Designing a nanobody against an archaeal ArsR family regulator

The target is an ArsR family transcriptional regulator from Candidatus Bathyarchaeota, possibly a single domain of it.

Target sequence: MSKVWKPTPLQHRIIEILNASNGSCEEPNLLRILKKEGRDISVNDLNKVLLQLEIQGYITVYTVGKGKRKIELKRKT

Starting nanobody, numbered sequentially along the chain: QVQLVESGGGLVQAGGSLRLSCTASGRTDSIEAMAWFRQAPGKEREFLATVIFSDDSTYYMDSVKGRFTISRDKGKNTVYLQMDSLKPEDTAVYYCTALTRGRRVYIYWGQGTQVTVSS

Modelled complex:
């Protein structure tokens, strides 16, 4: 994980999961992984943290077929 | 589709306070978050703070936490950045941003407002 910015622990963990998932992850899978790690996080909580990362320019969140949401890392450069 | 206009910049002495405003116009109903960034001469643009429109929750970078406060006035489509205990290191152009979500996500930027903090 990059130390270029000082994210919250949850922001940092989400970036780590995306990196380990070849740069992208579907939202339901991301939520499942975080809950499996013992985090008490709702869909709404996750969506807010994703918005924090999106507006900072670290990720893109978009809808794919059947209304699924997918999270992709944005590359700097 | 969204226009952002910053105002409230200017010259202020170290230790002073300044309040920036950003008014959104156009298709503002799709805005999900707004944020403030700044860029000092010779440096990369840096994120400062964001407010999430669904519940008005906020998030700040550690460098400004406790000194800067982001807030919004829903009735005026306006977001503010209250800046207290200003330091010369806070001298920069301050930019307002808005994230909209429809079929695609867009991030809109204002033109910026200059803040200069003198010693």
């Amino acid at each position: 994980m990059s130390k270029v910015w000082k994210p919250t622990p949850l922001q940092h963990r989400i970036i780590e999961i995306l990196n380990a998932s070849n740069g992208s992850c579907e939202e339901p899978n991301l939520l499942r992984i975080l809950k499996k790690e013992g985090r008490d996080i709702s869909v709404n909580d996750l969506n807010k943290v994703l918005l924090q990362l999106e507006i900072q320019g670290y990720i893109t969140v978009y809808t794919v077929g059947k209304g699924k949401r997918k999270i992709e890392l944005k590359r700097k450069t | 589709q969204v226009q952002l206009v910053e105002s409230g910049g200017g010259l202020v002495q170290a230790g002073g306070s300044l309040r920036l405003s950003c008014t959104a116009s156009g298709r503002t109903d799709s805005i999900e978050a707004m944020a403030w960034f700044r860029q000092a001469p010779g440096k990369e643009r840096e994120f400062l703070a964001t407010v999430i429109f669904s519940d008005d929750s906020t998030y700040y970078m550690d460098s400004v936490k406790g000194r800067f406060t982001i807030s919004r006035d829903k009735g005026k489509n306006t977001v503010y950045l209250q800046m207290d205990s200003l330091k010369p290191e806070d001298t920069a152009v301050y930019y307002c941003t808005a994230l909209t979500r429809g079929r695609r996500v867009y991030i809109y930027w204002g033109q910026g407002t200059q803040v200069t903090v003198s010693s």

All structures and binding outcomes here are predictions, with no experimental measurements behind them.

The first mutant combines Ala35Ile, Ser57Thr, Leu99Phe and Ile107Arg in the nanobody and is a far poorer predicted binder than the start. Originally, positions 35, 99 and 107 all rest against the target's helical Ile55, while Ser57 grazes target Lys48. Larger side chains may crowd Ile55, but the mutant has no reliable pose, and no single mutation can be blamed.

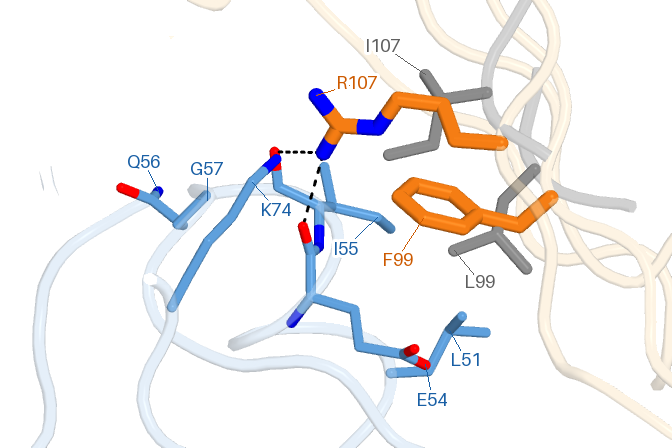
Leu99Phe and Ile107Arg near target Leu51, Glu54 and Ile55, with old side chains gray, new ones orange and target residues blue. In every panel, a dashed line is a polar contact in that particular model; the description keeps to bonds found in a majority of the models.

Ile52Val, in CDR2, is predicted to be strongly deleterious. Ile52 lies against target Lys48 and Leu51, and with valine the calculation finds no convincing complex. The shorter side chain probably leaves this part of the helix poorly covered.

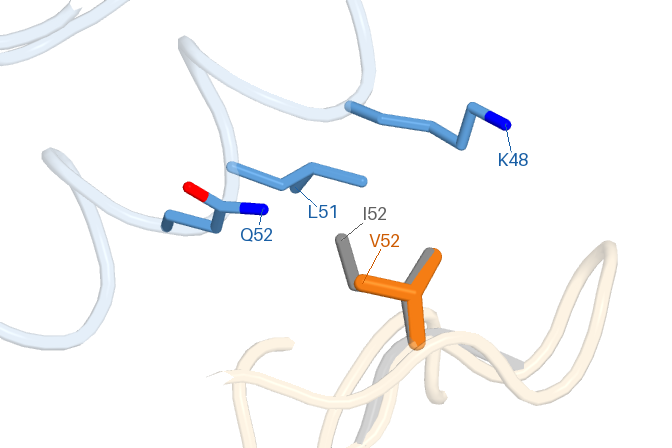
Ile52Val overlaid on the earlier pose, beside target Lys48, Leu51 and Gln52.

Ala35Gly with Asp55Glu is heavily disfavored by the calculation. Glycine removes the CDR1 methyl group that touches target Ile55, and glutamate lengthens the CDR2 side chain that forms a salt bridge with target Lys48. Either could matter, and no dependable pose emerges to tell them apart.

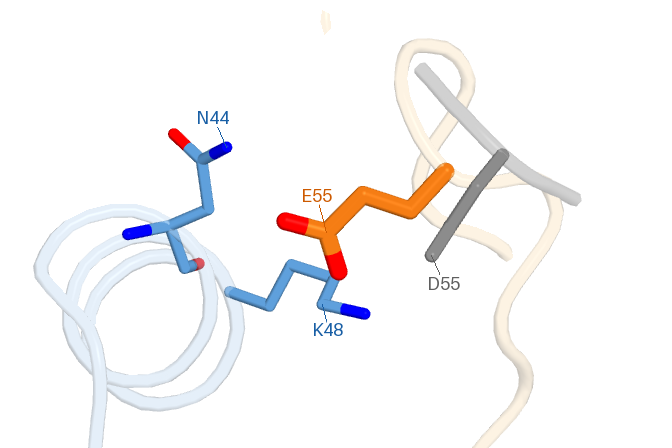
Asp55Glu overlaid on the earlier pose, near target Asn44 and Lys48.

Ile52Tyr is predicted to be beneficial. Tyrosine keeps the packing on target Lys48 and Leu51 and adds a hydrogen bond to target Gln52, so a large ring with a polar tip seems to suit this site. Nearby, binder Thr50 and Ser54 gain hydrogen bonds to target Gln52 and Asn44, respectively, and binder Phe37 reaches target Ile55 as Ala35 loses touch with it. This mutant becomes the best design so far.

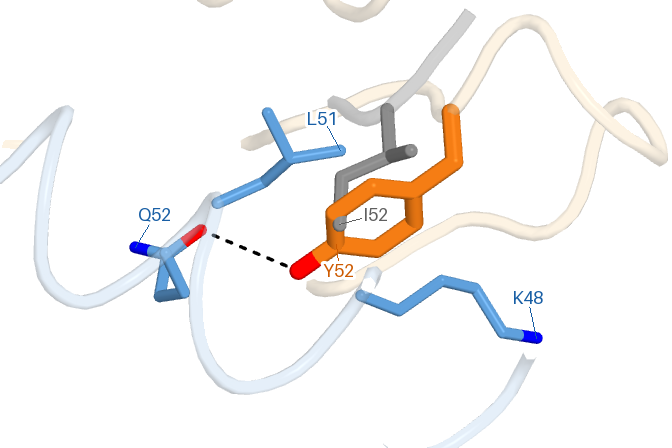
Ile52Tyr with target Lys48, Leu51 and Gln52.

Thr50Asp is expected to hurt badly. This CDR2 threonine both hydrogen-bonds to target Gln52 and touches target Ile55. The aspartate mutant cannot be placed with confidence, plausibly because burying a charge beside isoleucine is costly.

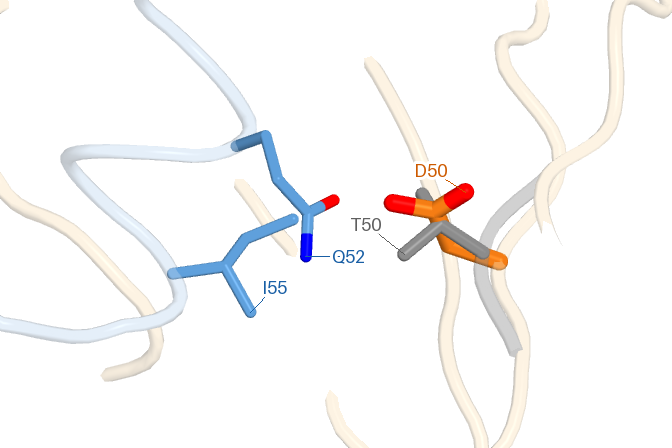
Thr50Asp overlaid on the earlier pose, next to target Gln52 and Ile55.

For Arg101Phe with Ile107Arg, both in CDR3, the predicted effect is positive. Arg101 forms a salt bridge with target Glu54 but sits near the like charge of target Arg69. Phenylalanine gives up both and packs against the target's strand residues Val61, Tyr62 and Arg69. Where Ile107 only brushes the helix, arginine lies on target Ile55 and hydrogen-bonds to the backbone of Glu54 and Ile55. Binder Glu32 also gains a salt bridge to target Arg69. Either mutation could drive the gain, and both are carried forward.

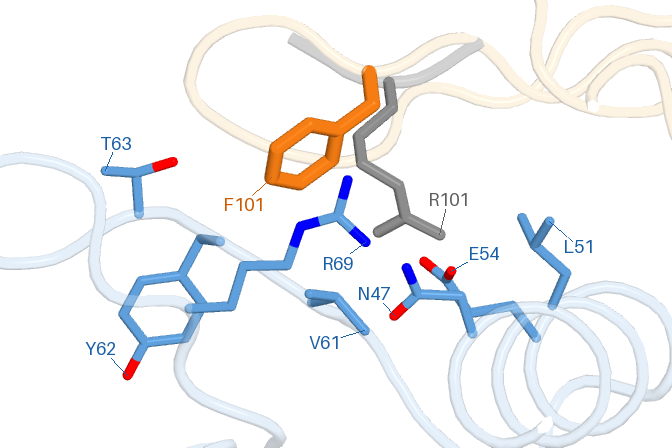
Arg101Phe among target Glu54, Val61, Tyr62 and Arg69.

Glu32Gln, Leu99Val, Gly102Tyr and Val105Ala together give a better predicted binder. In CDR1, Gln32 stays on target Leu51 but loses the salt bridge to Arg69. In CDR3, Val99 keeps leucine's contacts with target Glu54 and Ile55, and Tyr102 finds no lasting partner. Ala105 retains a backbone hydrogen bond with target Val61 and packs on that residue instead of Glu54. Smaller side chains may let the loop settle, though the contacts do not clearly explain the gain. The set joins the best design so far.

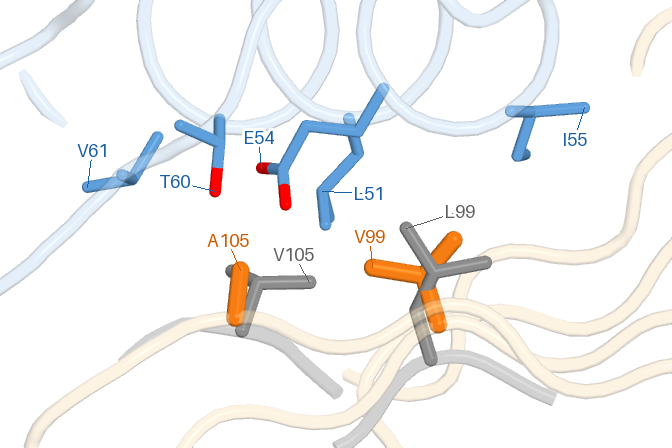
Leu99Val and Val105Ala near target Glu54, Ile55 and Val61.

Thr50Leu is disfavored by the calculation. Leucine still touches target Ile55 but cannot hydrogen-bond to target Gln52. Binder Phe47 and Tyr59 also lose interactions with target Trp5. Taken with the aspartate result, this suggests that position 50 needs a small, uncharged, polar side chain.

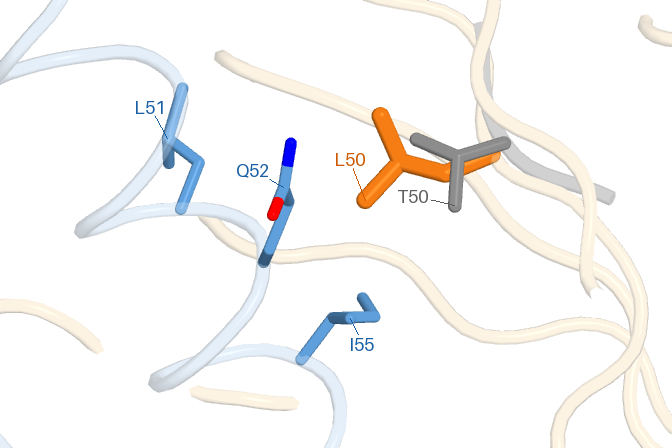
Thr50Leu beside target Leu51, Gln52 and Ile55.

Gln32Glu with Arg107Leu is expected to hurt. The restored glutamate touches target Leu51 without recovering its salt bridge. Leucine preserves the packing on target Ile55 and removes a positive charge near target Lys74, but forfeits the hydrogen bond to the Ile55 backbone. That bond may be worth the repulsion, although the paired mutation leaves this uncertain.

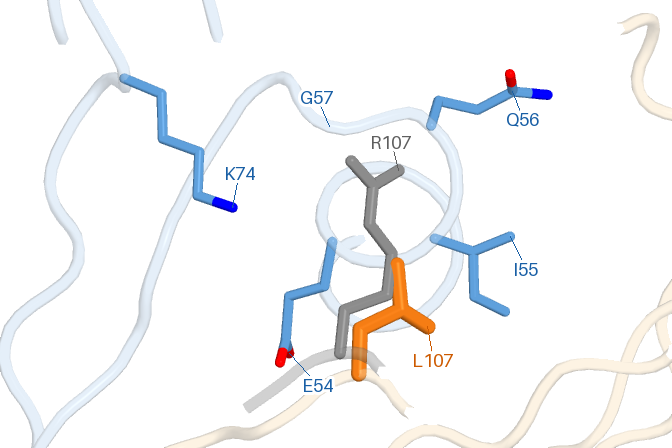
Arg107Leu near target Ile55 and Lys74.

The predicted effect of Ala33Leu, Tyr52Phe, Phe101Leu and Arg103Ser is strongly negative. The mutations add bulk near target Leu51 and Ile55, remove the hydroxyl that reaches target Gln52, take the ring away from target Val61 and Arg69, and shorten a residue whose backbone pairs with target Thr63. No trustworthy pose results, and the causes cannot be separated.

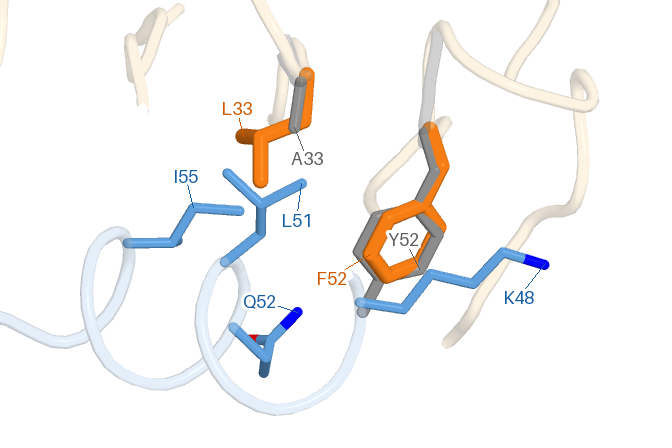
Tyr52Phe and Ala33Leu overlaid on the earlier pose, with target Lys48, Leu51, Gln52 and Ile55.

Asp55Arg with Arg107Val yields a poorer predicted binder. Arg55 loses the salt bridge to target Lys48 and only skims target Asn44. Val107 makes no hydrogen bond to the target backbone and scarcely reaches Glu54 and Ile55. Each mutation removes a polar anchor, so both may contribute.

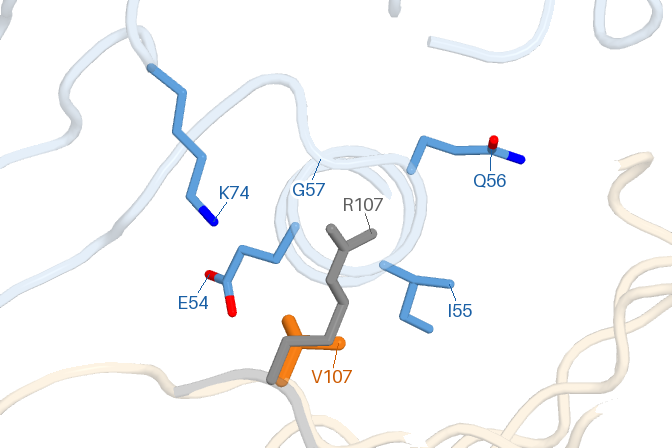
Arg107Val near target Glu54, Ile55 and Lys74.

Arg103Tyr is predicted to be neutral and is not kept. Both residues hydrogen-bond to target Thr63 through their own backbone, which likely explains why the side chain can be exchanged.

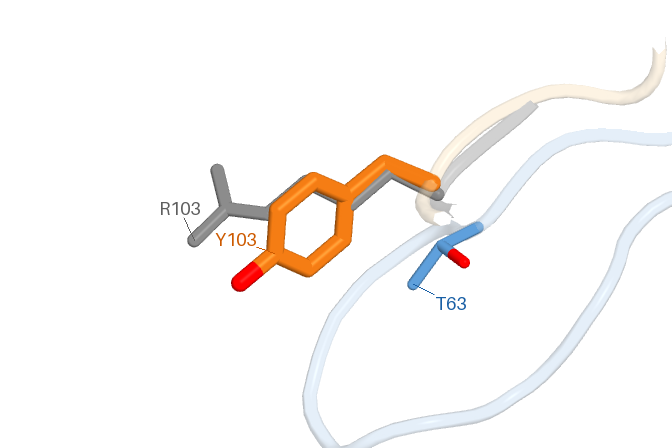
Arg103Tyr alongside target Thr63.

Ser57Asp, in CDR2, is expected to make little difference, so serine stays. Its hydrogen bond to target Lys48 becomes a salt bridge. Binder Asp55 already pairs with that lysine, and another carboxylate may only just repay the cost of shedding its water.

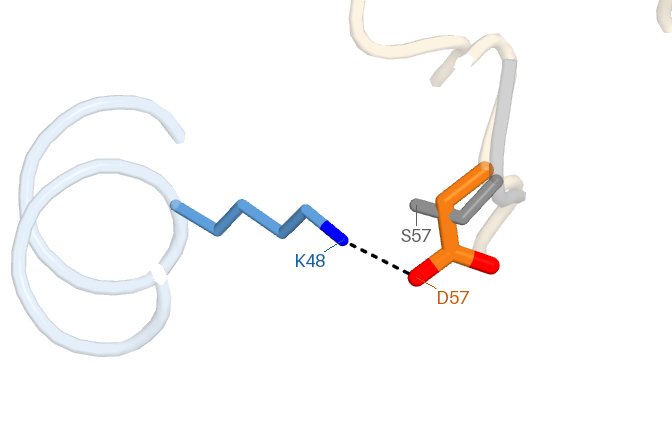
Ser57Asp facing target Lys48.

Asp55Asn is predicted to be severely deleterious. Asparagine has nearly the same shape but lacks the charge for a salt bridge with target Lys48, and the model no longer settles on a pose. The charge appears important, though it cannot explain why the mutant carrying arginine here suffers less.

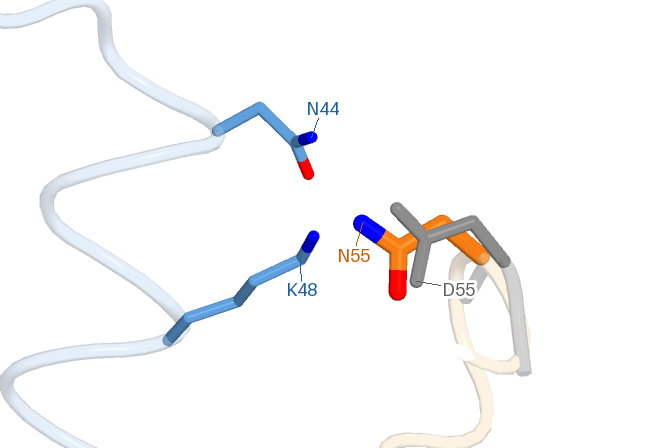
Asp55Asn overlaid on the earlier pose, near target Asn44 and Lys48.

Tyr59Phe with Arg104Met has a negative predicted effect. In CDR2, phenylalanine keeps the packing on target Trp5 and Gln52 but drops the hydrogen bond to Trp5. In CDR3, methionine lies on target Tyr62 as arginine does. The missing hydroxyl is a plausible cause, but it is not tested alone.

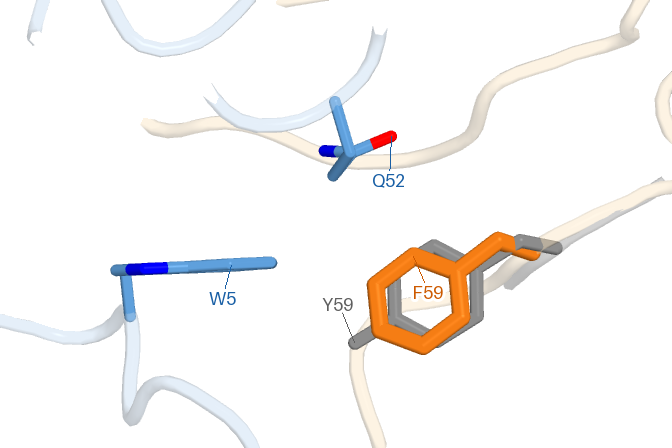
Tyr59Phe against target Trp5 and Gln52.

Tyr52Trp, Val99Phe, Arg103Phe and Arg104Ala make a much poorer predicted binder. Trp52 still covers target Lys48 and Leu51 but loses the hydrogen bond to Gln52. Phe99 trades target Glu54 for Leu51, Phe103 leaves the backbone pairing with target Thr63 for Val61 and Arg69, and Ala104 moves from target Tyr62 to Glu54. The whole nanobody shifts, perhaps because the added rings do not fit the earlier arrangement.

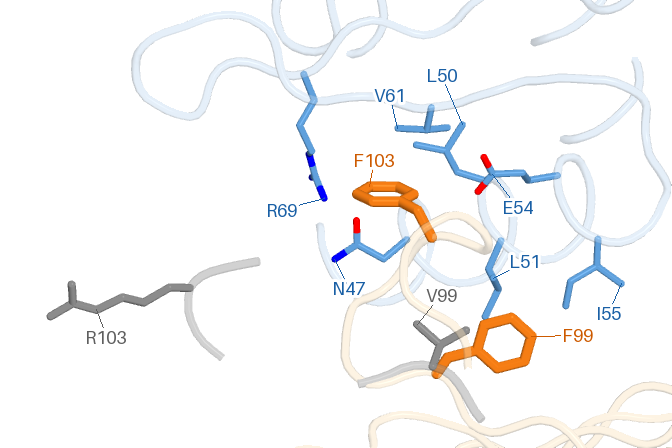
Arg103Phe and Val99Phe near target Leu51, Ile55, Val61 and Arg69, with the old binder overlaid on the new pose.

The best design overall carries Glu32Gln, Ile52Tyr, Leu99Val, Arg101Phe, Gly102Tyr, Val105Ala and Ile107Arg. It is a far better predicted binder than the start, with a confidently modelled interface.

Final nanobody: QVQLVESGGGLVQAGGSLRLSCTASGRTDSIQAMAWFRQAPGKEREFLATVYFSDDSTYYMDSVKGRFTISRDKGKNTVYLQMDSLKPEDTAVYYCTAVTFYRRAYRYWGQGTQVTVSS

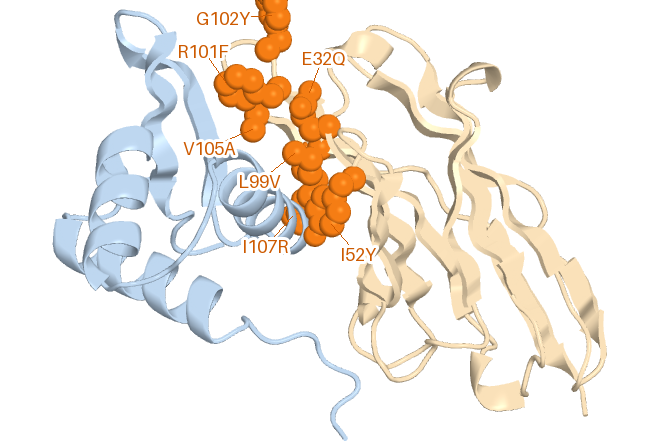
The final complex, with the target pale blue, the binder pale orange and side chains that differ from the start as orange spheres.

The predictions favor a binder that surrounds target Ile55 with snug, mostly nonpolar contacts, here from Ala35, Phe37, Phe47 and Val99. Along the same helix, they favor threonine at binder position 50 and tyrosine at 52, both combining packing with hydrogen bonds to target Gln52, and aspartate at 55 to meet target Lys48.

Evidence from combined mutations is less direct. It supports binder Tyr59 against target Trp5, Phe101 over target Val61 and Arg69, and Arg107 reaching the backbone of target Ile55. Binder positions 103 and 105 hold target Thr63 and Val61 through backbone hydrogen bonds, and 103 accepts either arginine or tyrosine. The calculations argue against charge or bulk at 50, shrinking 52 and neutralizing 55, and more tentatively against phenylalanine at 99 or removing the hydrogen-bonding groups at 59 and 107.